Q: A methionine on a strand sits amid the binding site of our target, a bacterial DUF4406 domain-containing protein. The binder is a nanobody, and both chains are numbered sequentially.

Target: MSNQRKRETLQVATGEVRGLKVYISGPVTGRPRRNEPAFRRAAERIRAAGHEPLVPLDVVPEGVEGWHEAMRHCLTYLPTCDAVAMLDGWEGSRGARVELIVARACGLAEMRVGGKGSAL

Starting nanobody: QVQLVESGGGLVQAGGSLRLACIASGRNFILVIMAWFRQAPGKEREFVAAIDWTGSKTYYGESVKGRFTISRDNAKNTVYLQMNRLKPEDTAVYFCAATNVLGVRVDDPDEYDFWGQGTQVTVSS

Predicted structure:
């Protein structure tokens, strides 16, 4: 088994291998600027790795103010993804915890983004 | 939890080759980096090689660069280490490691949450 088989399986993602569609999940409520910088940094890193990030802040229509309505919009997109990426602090976020449960129910793969003491 | 199981270790003459494999199982994680580390008796754990989930970015420790090749097969959740032109100094327990965290330093063992039990590689002179 070799790099060739792996490349054939994932050929679209990196010029020959198709990227994964990755839903970014993390805390929004109660964070400065709704934690947008963390979502944007995660999106940049996922994109740089050859994948397609989905930022939930971008899929909630302007003017939506309620948690339930925002969640309804987000949950229409989440099952269309291949994976979920959890931001730091997700354990304390009700929305992120719900999104992870739904992702697991849909068979999405799981990853995390950042959060260690790394300069990256 | 993710379980990593190494295989392919053994005894080989200097100048020979071995191919290690590490199979991941358990939770459905994207193992964004998979890596090999090694530890000789009385020494610190040393970075050997790492590979990203796409297989397009590879990293090597200076002592093995040009002799070892890392690869992965995501359909099998497996990472491989082809070790050529082996030297007695390559004798060590080789550990498979993995993380599902994007943006880590690949050569830092503290960045890896999942570890195998190791496989012994012994290179005789």

How does it sit?

A: Its CDR1 and CDR3 loops hydrogen-bond to that strand's backbone at Glu110 and Arg112, either side of Met111, while CDR2 reaches target His51. Every structure and outcome here is computed, not measured.

Q: Binder Ile30 lies against target Ala83, Ala109 and Met111, Asn100 meets Met111, and Gly55 has no lasting contact. What does p.Ile30His + p.Gly55Glu + p.Asn100Lys do to binding?

A: It weakens predicted binding sharply, leaving no reliable pose. Histidine and lysine may suit the nonpolar surface around Met111 poorly, but no single mutation can be blamed.

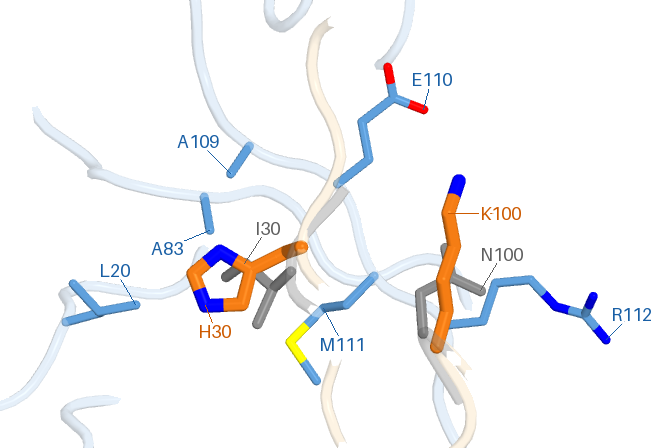
Mutations p.Ile30His + p.Asn100Lys laid onto the starting pose near target Met111, with old side chains gray, new ones orange and target residues blue. Dashes in these pictures mark polar contacts in a single prediction; the discussion ignores those that don't recur across predictions.

Q: In CDR3, Gly103 grazes target Ser118 and Leu120, and Val104 grazes Leu120. Would you keep p.Gly103Tyr + p.Val104Trp or drop it?

A: Drop it; predicted binding suffers badly, and the placement becomes uncertain. Two large rings may crowd the loop, or it may need glycine's flexibility.

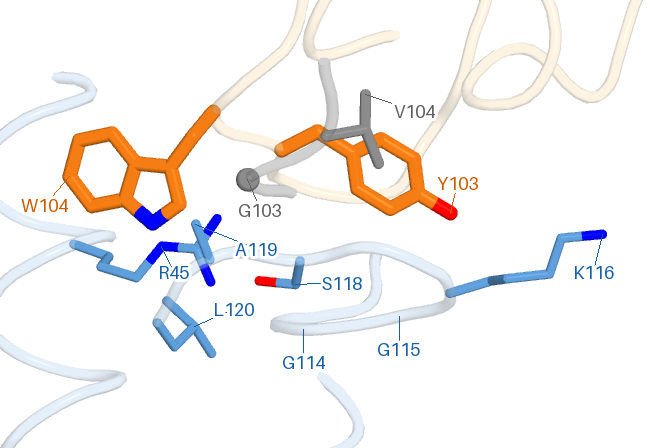
Mutations p.Gly103Tyr + p.Val104Trp near target Ser118 and Leu120.

Q: Binder Phe29 rests against target Glu110, while Gly55 and Gly103 touch little. Tell me whether p.Phe29Asn + p.Gly55Ala + p.Gly103Ile affects binding.

A: It seems to: modelled binding weakens greatly, with no trustworthy pose. Losing the ring or either glycine could be responsible.

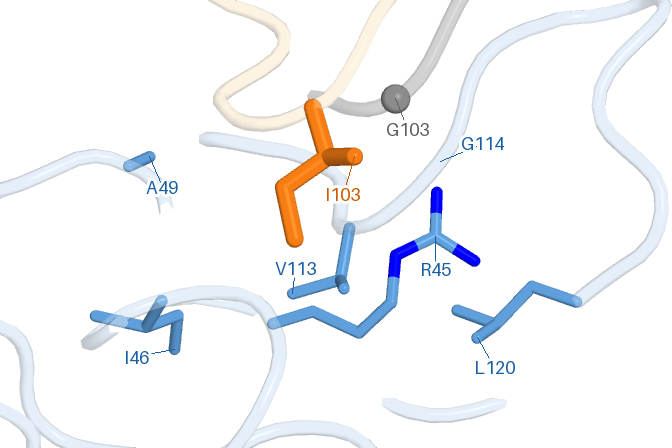
Mutation p.Gly103Ile near target Arg45, Val113 and Gly114.

Q: Binder Val32 touches target Met111, and Ile51 has no steady partner. Is p.Val32Met + p.Ile51Gly expected to increase affinity?

A: No; a large decrease is expected, and no dependable pose emerges. Glycine may hollow out the support beneath CDR2, or methionine may crowd the interface.

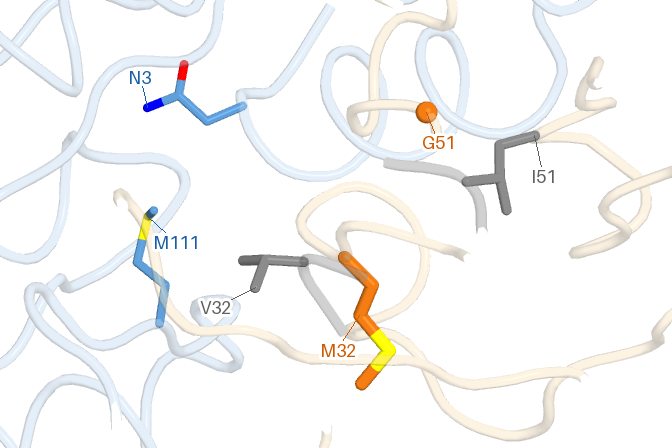
Mutations p.Val32Met + p.Ile51Gly with target Asn3 and Met111.

Q: Binder Leu102 nestles among target Arg45, Ile46 and Met111, with backbone bonds to Arg112 and Gly114. What's the likely effect of p.Leu102Val?

A: Likely a loss in binding. Valine keeps only Arg45 and the Arg112 bond, while binder Ile30 loses Ala83 and Val32 loses Met111. In this pose, leucine's reach probably helps bridge helix and strand.

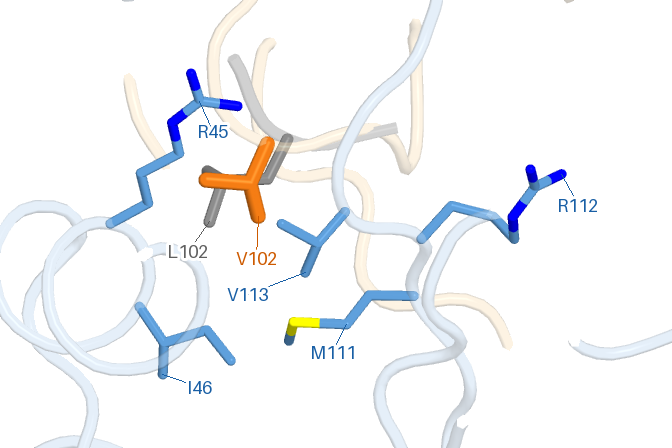
Mutation p.Leu102Val among target Arg45, Ile46 and Met111.

Q: Binder Val32 and Asn100 both touch target Met111, and Asn100 bonds to Arg112 through its backbone. What does p.Val32Asn + p.Asn100Tyr do to binding?

A: It strengthens predicted binding, making this mutant the incumbent. The pose shifts, and Asn32 only brushes the target. Tyr100 keeps the backbone bond, lies against Met111, Arg112 and Leu120, and hydrogen-bonds to Leu120's backbone. Binder Arg27 and Phe29 also reach Leu120. Engaging this terminal residue plausibly helps, though neither mutation is tested alone.

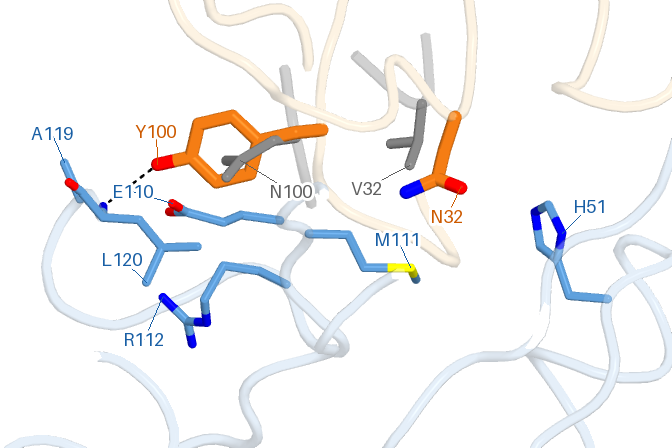
Mutations p.Val32Asn + p.Asn100Tyr near target His51, Met111 and Leu120.

Q: Now binder Asp52 skims target Ala49, Val101 touches Arg112, and Leu102 meets Arg45, Ile46, Ala49, Met111 and Val113. Would you keep p.Asp52Phe + p.Val101Ile + p.Leu102Val?

A: Drop it; predicted binding suffers greatly. Phe52 settles against Ala49 and Ile101 adds Gly114 and Gly115, but Val102 loses Ile46 and Met111. Both hydrogen bonds to Leu120 and its contact with Phe29 disappear, perhaps outweighing the gains.

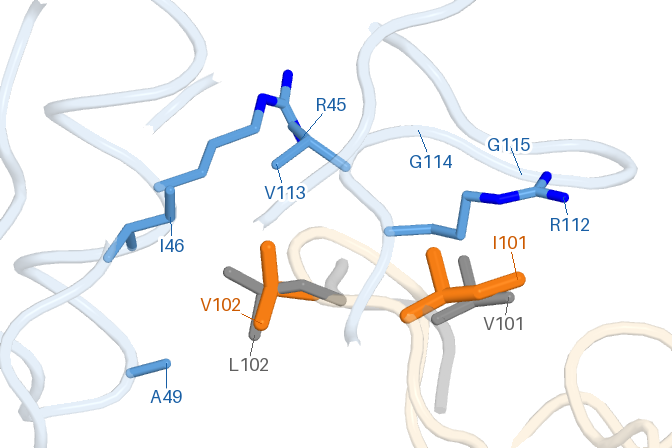
Mutations p.Val101Ile + p.Leu102Val near target Ile46, Arg112 and Gly114.

Q: With Leu102 still spanning helix and strand in the incumbent, tell me whether p.Leu102Val alone affects binding.

A: It doesn't appear to in the prediction, so the incumbent stays. Valine retains just Val113 and the Arg112 bond, while binder Asn32 gains a hydrogen bond to target His51. That bond or Tyr100's contacts may cushion a change that hurt the starting design.

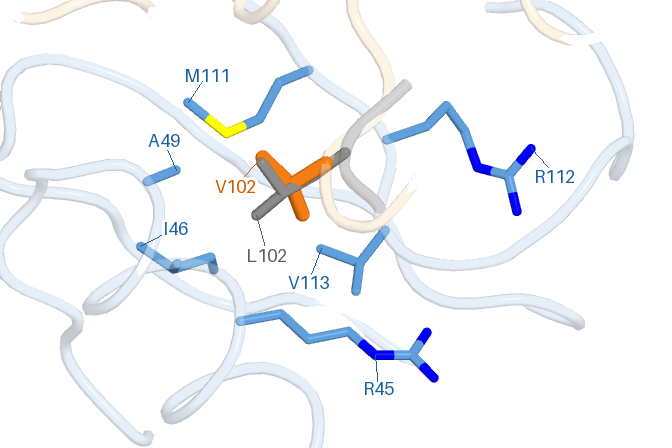
Mutation p.Leu102Val near target Arg112 and Val113.

Q: Binder Asp52 skims target Ala49, Tyr100 bonds to Leu120, and Leu102 sits beside Ile46. Is p.Asp52Phe + p.Tyr100Phe + p.Leu102Phe expected to increase affinity?

A: No; a steep decrease is expected, with no credible pose. Phe100 lacks tyrosine's hydrogen-bonding hydroxyl, and the other two rings add bulk, so several causes are possible.

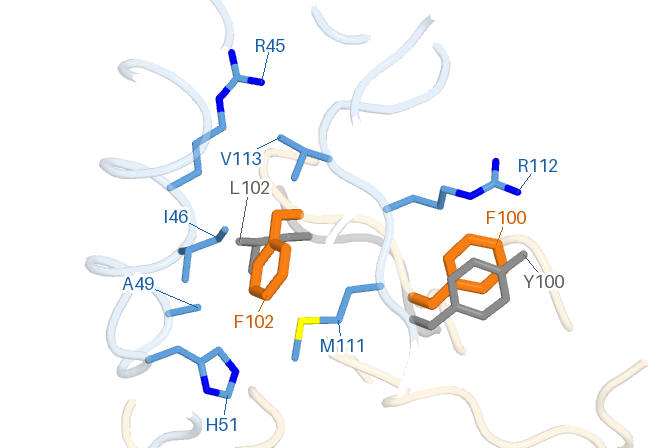
Mutations p.Tyr100Phe + p.Leu102Phe near target Ile46, Met111 and Arg112.

Q: Binder Asn32 brushes target His51, Met111 and Arg112, while Tyr100 and Leu102 both lean on Met111. What's the likely effect of p.Asn32Phe + p.Tyr100Trp + p.Leu102Phe?

A: Likely a heavy loss in binding; the pose is unresolved. Enlarging three side chains around one methionine may overfill the space.

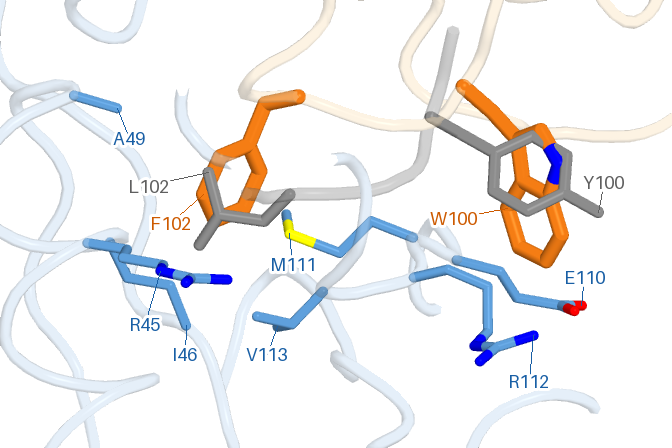
Mutations p.Tyr100Trp + p.Leu102Phe around target Met111.

Q: Binder Asp52 makes only glancing contact with target Ala49. What does p.Asp52Phe do by itself?

A: It weakens predicted binding severely. The ring reaches Ala49, but the pose shifts and binder Leu102 loses Arg45. With these neighbours, the ring may fit only by displacing the binder.

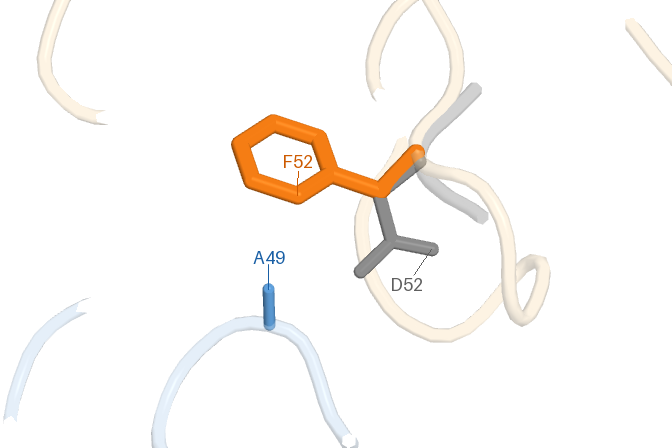
Mutation p.Asp52Phe beside target Ala49.

Q: Binder Asn28 touches target Ala109 and hydrogen-bonds to the backbone of Gly107 and Leu108. Trp53 meets Leu20 and His51, and Thr54 meets Gly50. Would you keep p.Asn28Trp + p.Trp53Phe + p.Thr54Ile?

A: Drop it; predicted binding suffers. Phe53 and Ile54 keep the same partners. Trp28 picks up Arg7 and Leu10 but loses both of those hydrogen bonds, plausibly a poor trade, though its share isn't isolated.

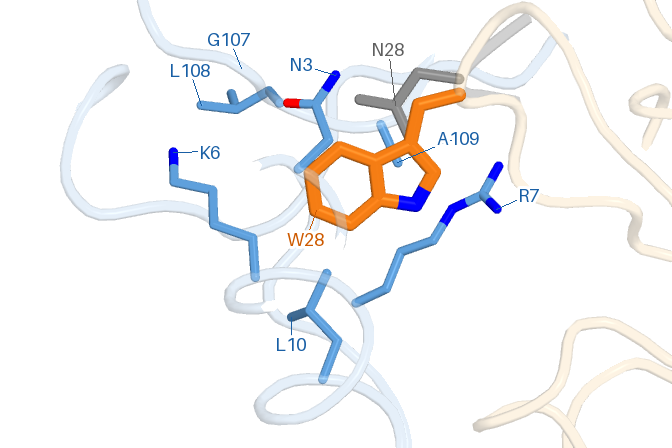
Mutation p.Asn28Trp near target Arg7, Leu10, Gly107 and Leu108.

Q: Binder Ile30 contacts target Leu20, Ala83, Ala109 and Met111, with a backbone bond to Glu110. Tell me whether p.Ile30Val affects binding.

A: It seems to: modelled binding improves, and this becomes the incumbent. Valine keeps everything except Ala83, while binder Leu102 loses Met111. The contacts don't explain the gain; a smaller nonpolar side chain may simply sit more comfortably.

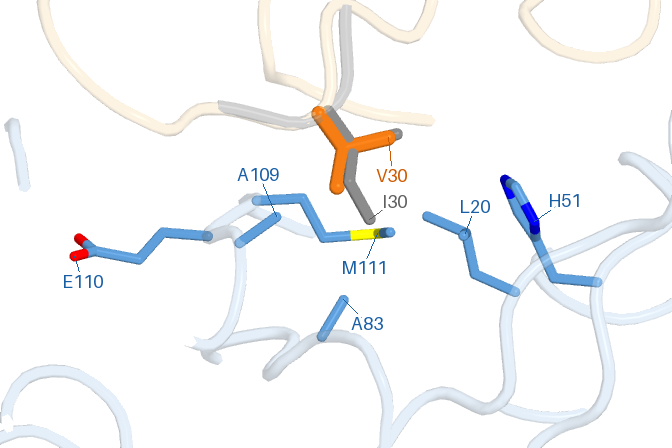
Mutation p.Ile30Val among target Leu20, Ala109 and Met111.

Q: In CDR2, Asp52 skims target Ala49, Trp53 touches Gly19, Leu20 and His51, and Ser56 has no regular partner. Is p.Asp52Phe + p.Trp53Tyr + p.Ser56Asn expected to increase affinity?

A: Yes, an increase is expected, and this mutant takes over. Phe52 meets Ala49, Tyr53 keeps Leu20 and His51, and Asn56 touches Glu16 and hydrogen-bonds to Ala48's backbone, which binder Lys57 releases. Thr54 gains a bond to Ala49's backbone, while Leu102 loses Arg45 and Val113. Since Phe52 alone hurt earlier, the smaller Tyr53, the new Asn56 or the inherited Val30 may help accommodate it.

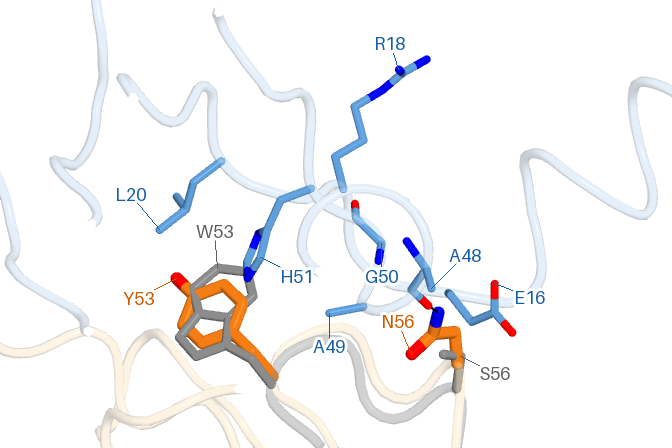
Mutations p.Trp53Tyr + p.Ser56Asn near target Glu16, Leu20, Ala48 and His51.

Q: The backbone of binder Asp110 hydrogen-bonds to target Lys116. What's the likely effect of p.Asp110Ser?

A: Likely no real change in binding, so the incumbent stays. Serine makes no lasting contact, suggesting that this peripheral bond contributes little.

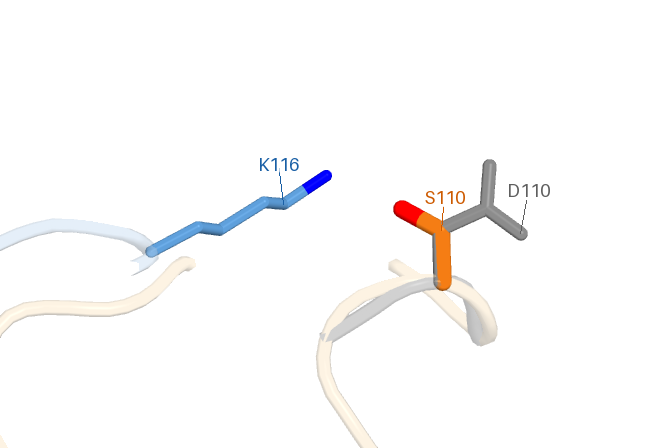
Mutation p.Asp110Ser near target Lys116.

Q: Which design comes out best?

A: The one carrying p.Ile30Val + p.Val32Asn + p.Asp52Phe + p.Trp53Tyr + p.Ser56Asn + p.Asn100Tyr. It has a confidently modelled interface and is predicted to bind far better than the start.

Final nanobody: QVQLVESGGGLVQAGGSLRLACIASGRNFVLNIMAWFRQAPGKEREFVAAIFYTGNKTYYGESVKGRFTISRDNAKNTVYLQMNRLKPEDTAVYFCAATYVLGVRVDDPDEYDFWGQGTQVTVSS

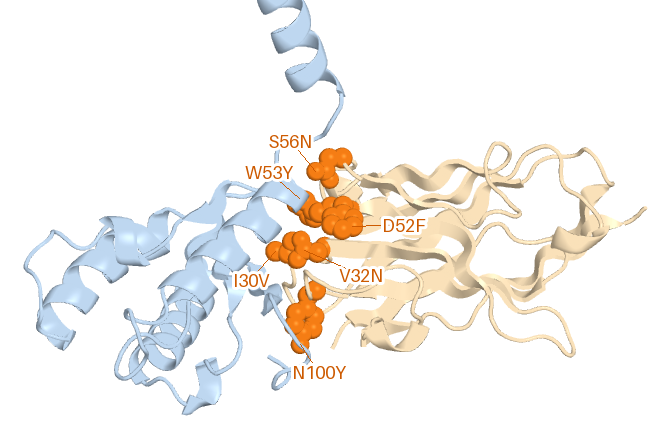
The final complex, with the target pale blue, the binder pale orange and side chains that differ from the start as orange spheres.

Q: What does this target want from a binder?

A: The predictions favor backbone pairing along its strand, from binder positions 28 and 30 to Glu110, and from 100 and 102 to Arg112. Around Met111 they favor modest nonpolar side chains, valine at 30 and leucine at 102, with tyrosine at 100 reaching Leu120 and a small polar Asn32 bonding to His51. The best design also retains Asn28's backbone-directed hydrogen bonds, Phe29 against Leu120, and Arg27's salt bridge to Glu110.

In CDR2 they favor Phe52, Tyr53 and Asn56 as a set, facing Ala49, Leu20 and His51, and Ala48 respectively. They disfavor Phe52 without its accompanying changes. Mutants that crowd Met111 with rings, replace Gly55 or Gly103, or strip Ile51 also fare poorly, though those warnings all come from combined mutations.